# Mutating a minibinder against dihydrodipicolinate reductase

The binder covers a patch of strands and adjoining loops on dihydrodipicolinate reductase from Nitratireductor sp., where aromatic and aliphatic side chains lie among charged and polar ones.

Target sequence: MWIIRVLTFWLLGTSSLMAAALSEPEMRTVLSGNSIISPDFGCVYYDPSGKSVSVIRSGEKFDGRWIIKDGLYYSNGQCGLTGCTLDGEWPSFTFNRTDGGYTQPVIVIKGNYCEKDGIVS

The starting design is an 89-residue helical minibinder: QPVEDYDYEELMRNPELAEEILNEYADSPQMPLLVNYLVDKLLEKMAAGEETADVRRVQRIVQRFRDRHGLSGDGLAEALAAQRRREQQ

The two are predicted to dock like this:
């Protein structure tokens, strides 16, 4: 009876890797030149220079900075000066602050999505 | 003293003074702007690899202050937006 093969297959299929934090180069590839969106804060664009633009839900814009250092992301936002890991796979990621005090799912979009005019017909 | 007139480079070398100024402004309408200038300077120092012991101490002071006053993210952006609107009235 092939039930044993099915159970063996399930055990092999449950060998899920806990998503490791992105390496520093991986995090740069994901963020640099791209945007994140979240229902909790709106949108952030990451200029490759290390500058950022946040657009909150009202449409107001705020200039900021973003840094990746020693595998951690820092910014004017909630990751702040404590730092976050970035976990997940394109386009869906989660920022996790190292003190456990902040978790933020985000979607990454190529380019400066935050300031892109929508064309609606 | 206007918060934009502080020498933030000097504050990176003097954690006790930075903390004293933060506490002085804790109930001021200018507190979010002060915090934002400090965060911006700290991020600049981190980017430049200039994280001395004093800079790391200022970093901890500022981050703890942000958490205590609800300025660790959207709270800071909303406070800055409110200040901007007041200045335009």
């Amino acid at each position: 009876m092939w039930i044993i093969r099915v159970l063996t297959f399930w055990l092999l299929g449950t060998s899920s890797l806990m998503a490791a934090a992105l390496s520093e180069p991986e995090m740069r590839t994901v963020l640099s030149g791209n945007s994140i969106i979240s229902p909790d804060f709106g949108c952030v664009y990451y200029d490759p220079s290390g500058k950022s633009v946040s657009v909150i839900r009202s449409g107001e814009k705020f200039d900021g900075r973003w840094i990746i250092k020693d595998g951690l992301y820092y910014s004017n936002g909630q990751c702040g000066l404590t730092g976050c890991t970035l976990d997940g796979e394109w386009p869906s990621f989660t920022f996790n602050r190292t003190d456990g005090g902040y978790t933020q799912p985000v979607i990454v979009i190529k380019g400066n999505y935050c300031e892109k005019d929508g064309i609606v017909s | 003293q206007p918060v934009e007139d502080y020498d933030y480079e000097e504050l990176m070398r003097n954690p006790e003074l930075a903390e004293e100024i933060l506490n002085e402004y804790a109930d001021s309408p200018q507190m979010p702007l002060l915090v934002n200038y400090l965060v911006d300077k700290l991020l600049e120092k981190m980017a430049a690899g200039e994280e001395t012991a004093d800079v790391r101490r200022v970093q901890r002071i500022v981050q703890r202050f942000r958490d205590r006053h609800g300025l660790s993210g959207d709270g800071l952006a909303e406070a800055l937006a409110a200040q901007r609107r007041r200045e335009q009235q």

All structures and changes in binding described here are computed predictions, not measurements. Each step mutates the baseline, meaning the best design so far, and the headings name binder residues.

## Step 1: Leucine in place of Val39, asparagine in place of Ser72

With these mutations, predicted binding stays about where it was. On helix 3, the longer Leu39 keeps valine's contact with target Asn76 and also reaches target Leu81, while loop position 72 still only grazes target Gln78. Losses elsewhere, including binder Gln63's hydrogen bond to the target backbone, may offset the added packing. The baseline stands.

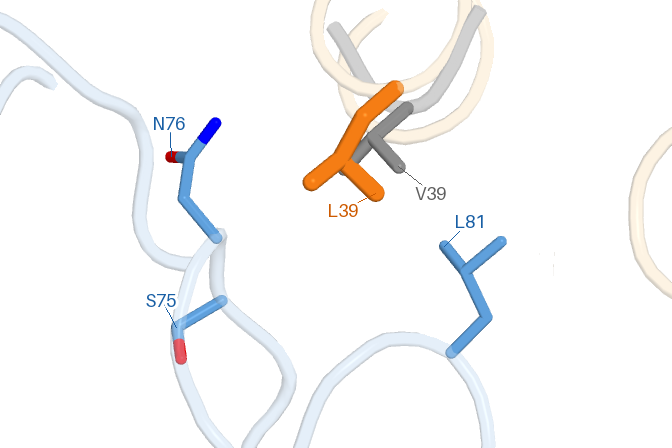
Leucine in place of Val39, with the old side chain gray, the new one orange, and target Ser75, Asn76 and Leu81 blue. In every panel, a dashed line is a polar contact in that particular model; the text follows the consensus of the predictions, so the two can differ.

## Step 2: Alanine in place of Val39, isoleucine in place of Leu43, valine in place of Arg85

Predicted affinity is compromised, and the set is dropped. Binder Leu43 nestles among target Arg65, Ile67, Tyr74, Ser75, Asn76 and Leu81. Isoleucine, branched nearer the backbone, loses Asn76, which the binder's small Ala39 also scarcely reaches. On helix 5, valine cannot keep arginine's salt bridge to target Glu60. Any of these losses could contribute.

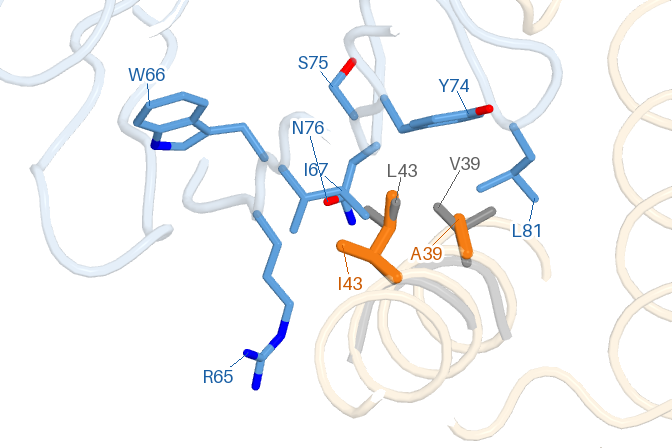
Isoleucine in place of Leu43 and alanine in place of Val39, near target Arg65, Ile67, Tyr74, Asn76 and Leu81.

## Step 3: Asparagine in place of Met46, aspartate in place of Glu51

Modelled with the target, this variant seems a far weaker binder and is discarded. Position 46 on helix 3 still meets target Tyr74, but a polar amide plausibly suits that ring less than greasy methionine does. In the following loop, the shorter Asp51 loses glutamate's packing and salt bridge with target Lys69.

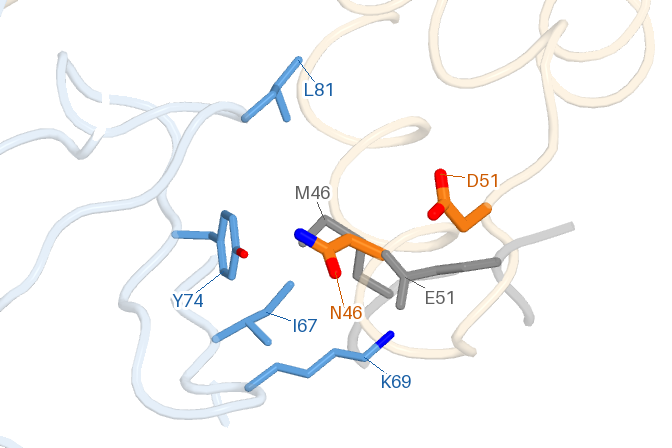
Asparagine in place of Met46 and aspartate in place of Glu51, near target Ile67, Lys69 and Tyr74.

## Step 4: Tryptophan in place of Glu51, asparagine in place of Leu76

Carrying this pair, the binder is predicted to be weaker than the baseline, which stays. Tryptophan gives up the salt bridge to target Lys69 and finds no lasting partner. Binder Leu76 only brushes target Asn76, and its replacement loses even that. A polar residue here might also unsettle the packing of helix 5.

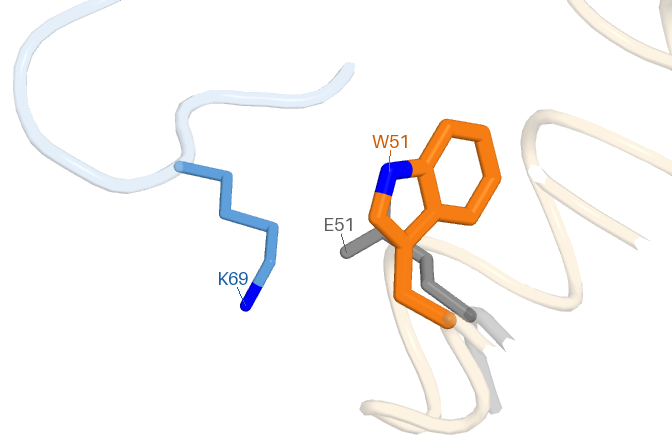
Tryptophan in place of Glu51, beside target Lys69.

## Step 5: Methionine in place of Gln63, proline in place of Arg84

Here predicted binding gets worse, so neither mutation is kept. On helix 4, Met63 lies against target Leu81 and Thr82 but cannot make glutamine's hydrogen bond to the Leu81 backbone. Proline removes Arg84's hydrogen bond to the backbone of target Lys61 and its contact with target Phe62. It may also distort helix 5, since neighbouring Arg85 loses its salt bridge.

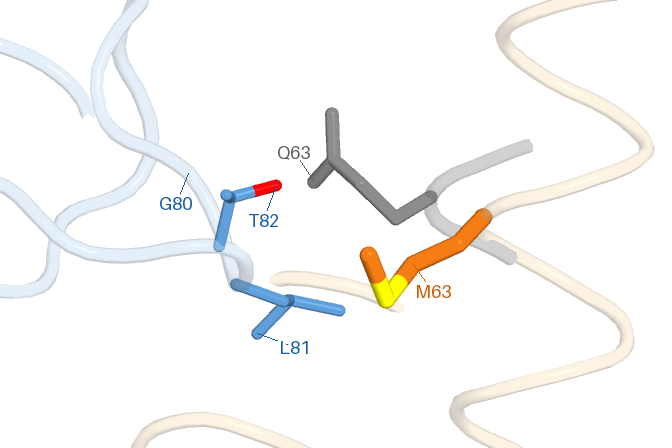
Methionine in place of Gln63, near target Gly80, Leu81 and Thr82.

## Step 6: Leucine in place of Asn36, isoleucine in place of Val39, isoleucine in place of Ala77

Computed affinity falls, and the baseline holds. Leu36 and Ile77 turn glancing contacts into packing against target Asn76 and Phe62 respectively, while Ile39 does what valine did. However, binder Gln63 and Arg66 lose hydrogen bonds to the backbone of target Leu81 and Gly77. The added bulk may nudge helix 4 out of position.

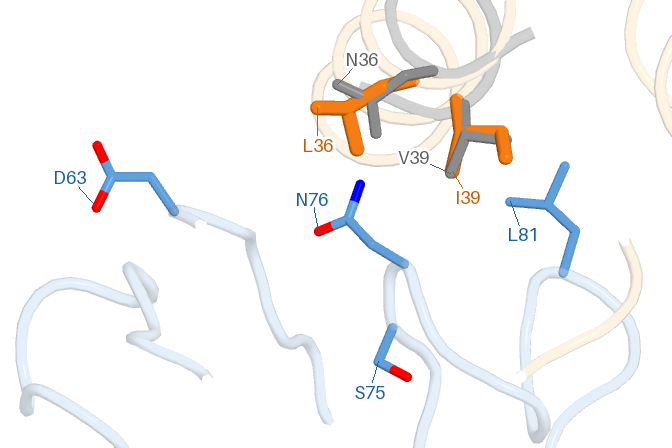
Isoleucine in place of Val39 and leucine in place of Asn36, near target Asp63, Ser75, Asn76 and Leu81.

## Step 7: Asparagine in place of Arg66, serine in place of Ala81, glycine in place of Arg84

In the modelled complex this variant appears weaker, and it is set aside. Asn66 loses arginine's hydrogen bonds to the backbone of target Asn76 and Gly77. Positions 81 and 84 both let go of target Phe62, and the bond to target Lys61 disappears. With helices 4 and 5 both affected, no single mutation can be blamed.

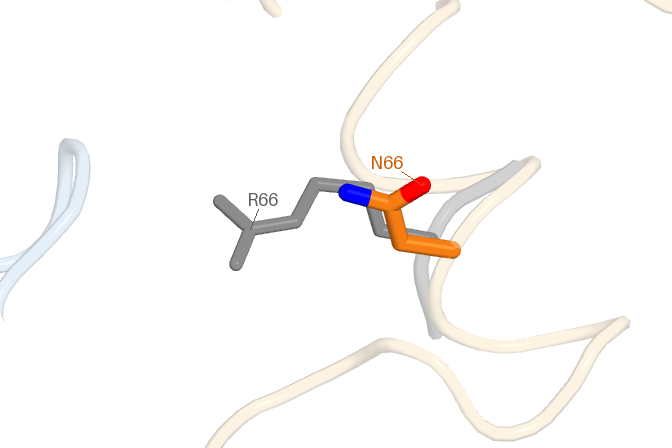
Asparagine in place of Arg66, with the old binder laid onto the new pose and no target residue close enough to draw.

## Step 8: Aspartate in place of Glu16, aspartate in place of Asn36, histidine in place of Ala77

With this trio, the design is expected to bind more strongly and becomes the baseline. Histidine's ring rests on target Ile56 and Phe62, which alanine hardly reaches, although binder Ala81 slips off Phe62. Position 36 still skims target Asn76, and position 16 on helix 2 stays off the interface. Histidine makes the visible gain, but that does not establish it as the cause.

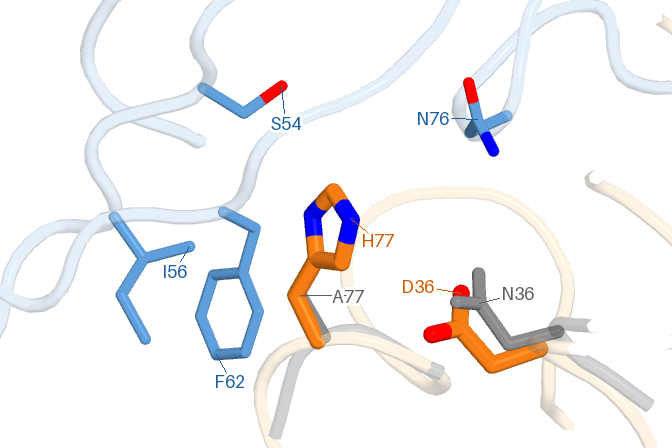
Histidine in place of Ala77 and aspartate in place of Asn36, near target Ile56, Phe62 and Asn76.

## Step 9: Threonine in place of Asp40, valine in place of Leu42

For this helix 3 pair, predicted binding gets better, and both mutations carry forward. Position 40 trades a salt bridge with target Arg65 for a hydrogen bond to target Asn76, which binder Asp36 now bonds as well. Val42 keeps leucine's contact with target Leu81. Binder Glu44 also loses its Arg65 bridge, so satisfying the Asn76 amide may be worth more than these charge pairs.

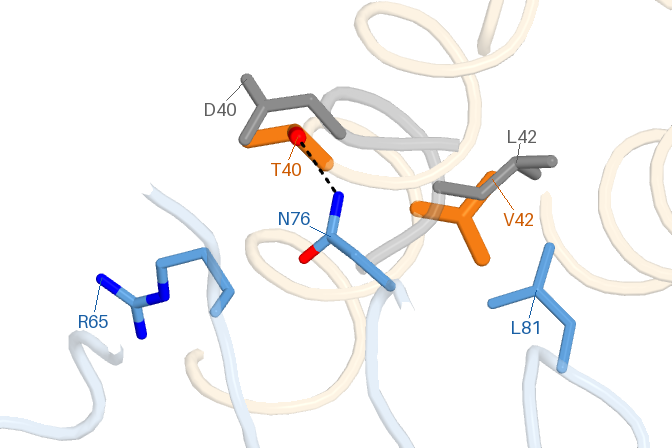
Threonine in place of Asp40 and valine in place of Leu42, near target Arg65, Asn76 and Leu81.

## Step 10: Aspartate in place of Glu51, alanine in place of His77

Predicted affinity is essentially unaltered, so the baseline remains. Asp51 stops packing against target Lys69 but this time keeps the salt bridge. Alanine gives up most contact with target Ile56 and Phe62 at little apparent cost, which cautions against crediting histidine alone for step 8.

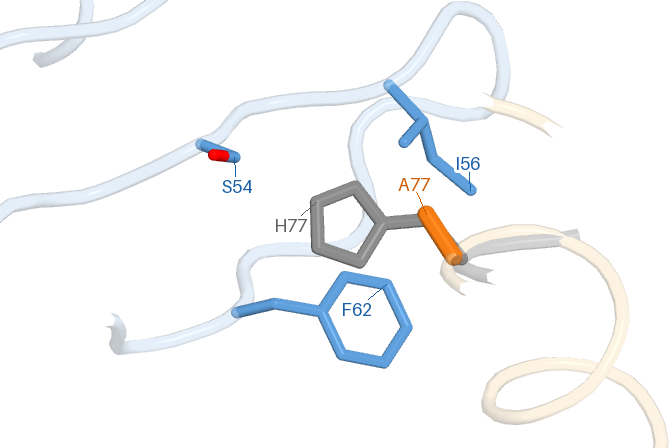
Alanine in place of His77, near target Ser54, Ile56 and Phe62.

## Step 11: Arginine in place of Asp36, glutamate in place of Asp67, leucine in place of Arg84

As modelled, this variant looks much weaker and is dropped. The long Arg36 leaves target Asn76 for target Phe62 and the Asp63 backbone, while binder His77 loses its hold on that ring. On helix 4, Glu67 forfeits a salt bridge to target Arg97 yet stays near the like charge of target Asp99. Leu84 still touches Phe62 but cannot hydrogen-bond to target Lys61. These polar losses plausibly add up.

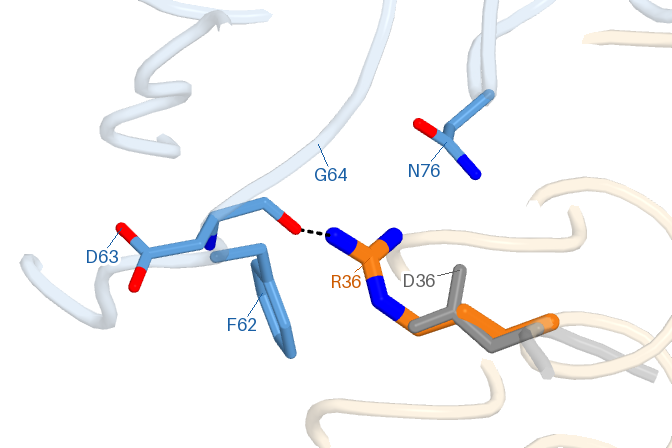
Arginine in place of Asp36, near target Phe62, Asp63 and Asn76.

## Step 12: Isoleucine in place of Pro29, glutamate in place of Leu33

Carrying these mutations, the binder is predicted to be stronger, and it becomes the baseline. Neither loop position 29 nor position 33 on helix 3 holds a target contact, before or after. Binder Glu44 regains its salt bridge to target Arg65, but the contacts do not otherwise explain the gain.

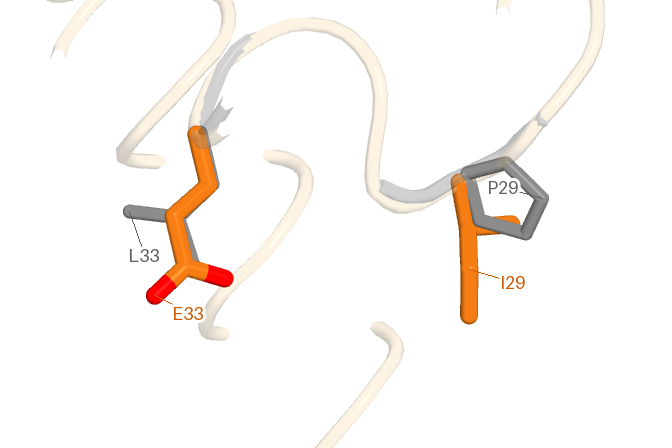
Isoleucine in place of Pro29 and glutamate in place of Leu33, with no target residue near enough to show.

## Step 13: Methionine in place of Arg66, proline in place of Asp74

Computed binding stays roughly level, and neither mutation is adopted. Methionine drops the hydrogen bonds to the backbone of target Asn76 and Gly77. On helix 5, proline keeps aspartate's contact with target Phe41 and adds target Tyr102, while binder Gln63 gains a bond to the backbone of target Thr82. Gains and losses may cancel.

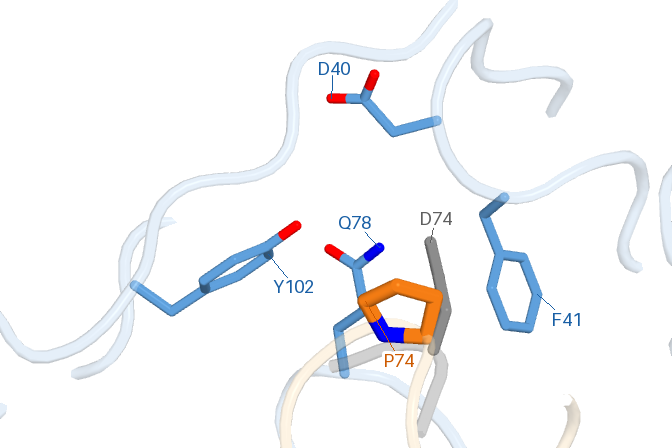
Proline in place of Asp74, near target Phe41, Gln78 and Tyr102.

## Step 14: Alanine in place of Glu51, proline in place of Asp74

Expected affinity is about the same, leaving the baseline in place. Proline again meets target Phe41 and Tyr102, and alanine abandons target Lys69. Unless proline compensates, that salt bridge matters little, which casts suspicion on the mutations of binder Met46 and Leu76 in steps 3 and 4.

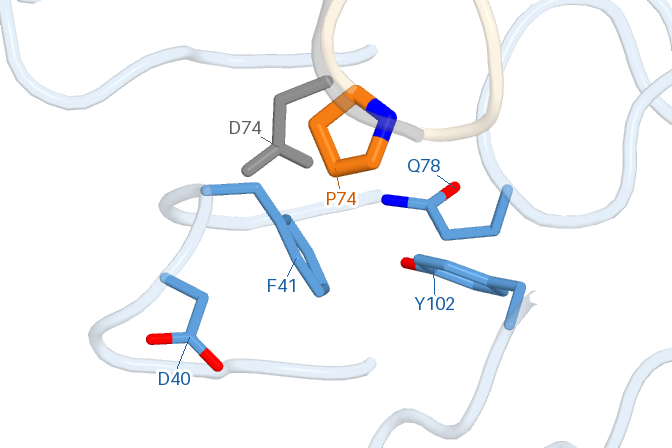
Proline in place of Asp74, with the target's Asp40, Phe41, Gln78 and Tyr102.

## Step 15: Arginine in place of Gln63, glycine in place of Arg84

The modelled variant seems a far weaker binder and is not kept. Arg63 touches target Leu81 and Thr82 without glutamine's backbone hydrogen bond. Glycine, which tends to loosen helices, loses target Lys61 and Phe62. Binder Asp67 also loses its bridge to target Arg97, perhaps disturbed by the new positive charge.

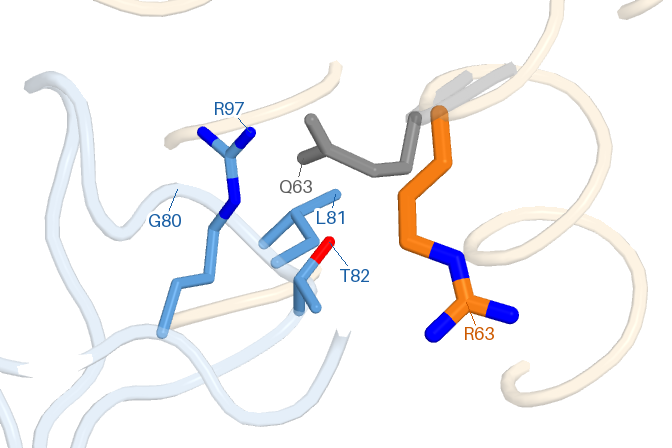
Arginine in place of Gln63, near target Leu81, Thr82 and Arg97.

## Step 16: Asparagine in place of Asp36, leucine in place of Glu78

With this pair, the design is predicted to bind much like the baseline, which stays. Asparagine preserves the hydrogen bond to target Asn76, suggesting that position 36 needs no charge. On helix 5, Leu78 only brushes target Ile56, as glutamate does.

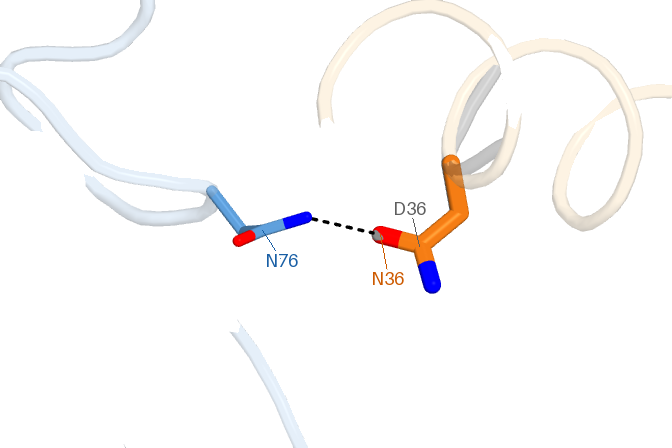
Asparagine in place of Asp36, beside target Asn76.

## Step 17: Phenylalanine in place of Leu43, histidine in place of Gly73

Here predicted binding gets much worse, and the pair is rejected. Phe43 keeps most of leucine's neighbours but loses target Asn76, as does binder Thr40, suggesting that the ring is too bulky. His73 gains packing on target Phe41, Gly77 and Gln78, though its loop may need glycine's flexibility.

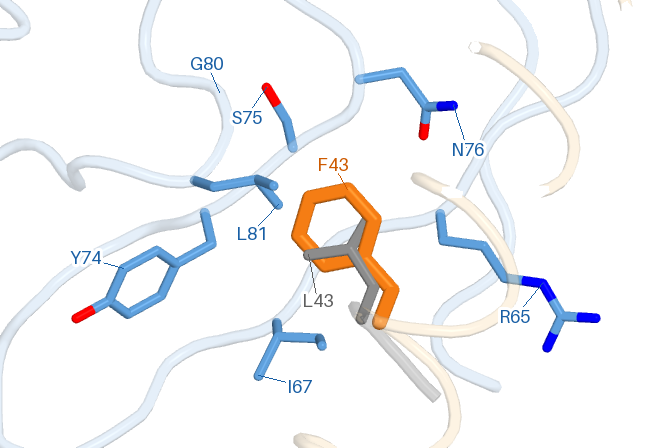
Phenylalanine in place of Leu43, among target Arg65, Ile67, Tyr74, Asn76 and Leu81.

## What this target wants from a binder

The best design comes from step 12 and is predicted to bind far better than the start. It carries the new residues Asp16, Ile29, Glu33, Asp36, Thr40, Val42 and His77.

Final sequence: QPVEDYDYEELMRNPDLAEEILNEYADSIQMPELVDYLVTKVLEKMAAGEETADVRRVQRIVQRFRDRHGLSGDGLHEALAAQRRREQQ

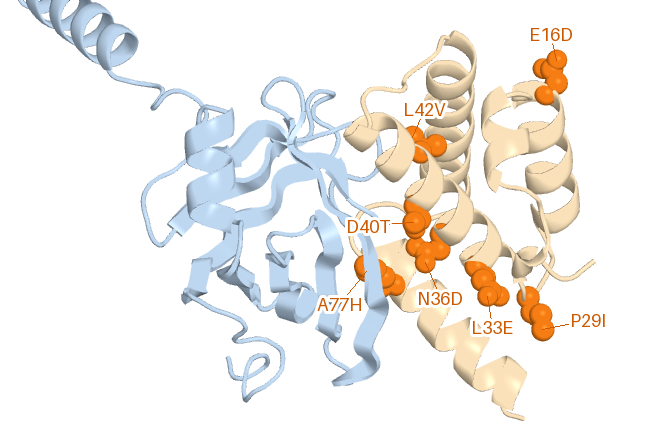
The final complex, with the target pale blue, the binder pale orange and side chains that differ from the start as orange spheres.

Because the mutations come in groups, lessons about single positions are inferences. On helix 3, the predictions favor a hydrophobic face of Val39, Val42, Leu43 and Met46 over target Ile67, Tyr74 and Leu81. Beside it, they favor short polar side chains at binder positions 36 and 40 that hydrogen-bond to target Asn76.

On the other helices, they favor Gln63, bonded to the backbone of target Leu81, and Arg84, which bonds the backbone of target Lys61 and joins binder Leu80 and Ala81 on target Phe62. Every variant lacking Arg84 is predicted to be weaker. Binder positions 51, 66, 74, 77 and 78 appear more tolerant, at least in some combinations.

The predictions argue against reshaping Leu43, making position 46 or 76 polar, putting arginine at 36, or giving up the hydrogen bonds from 63 and 84. Extra packing alone is no reliable route to stronger predicted binding, particularly when it comes at the expense of those polar contacts.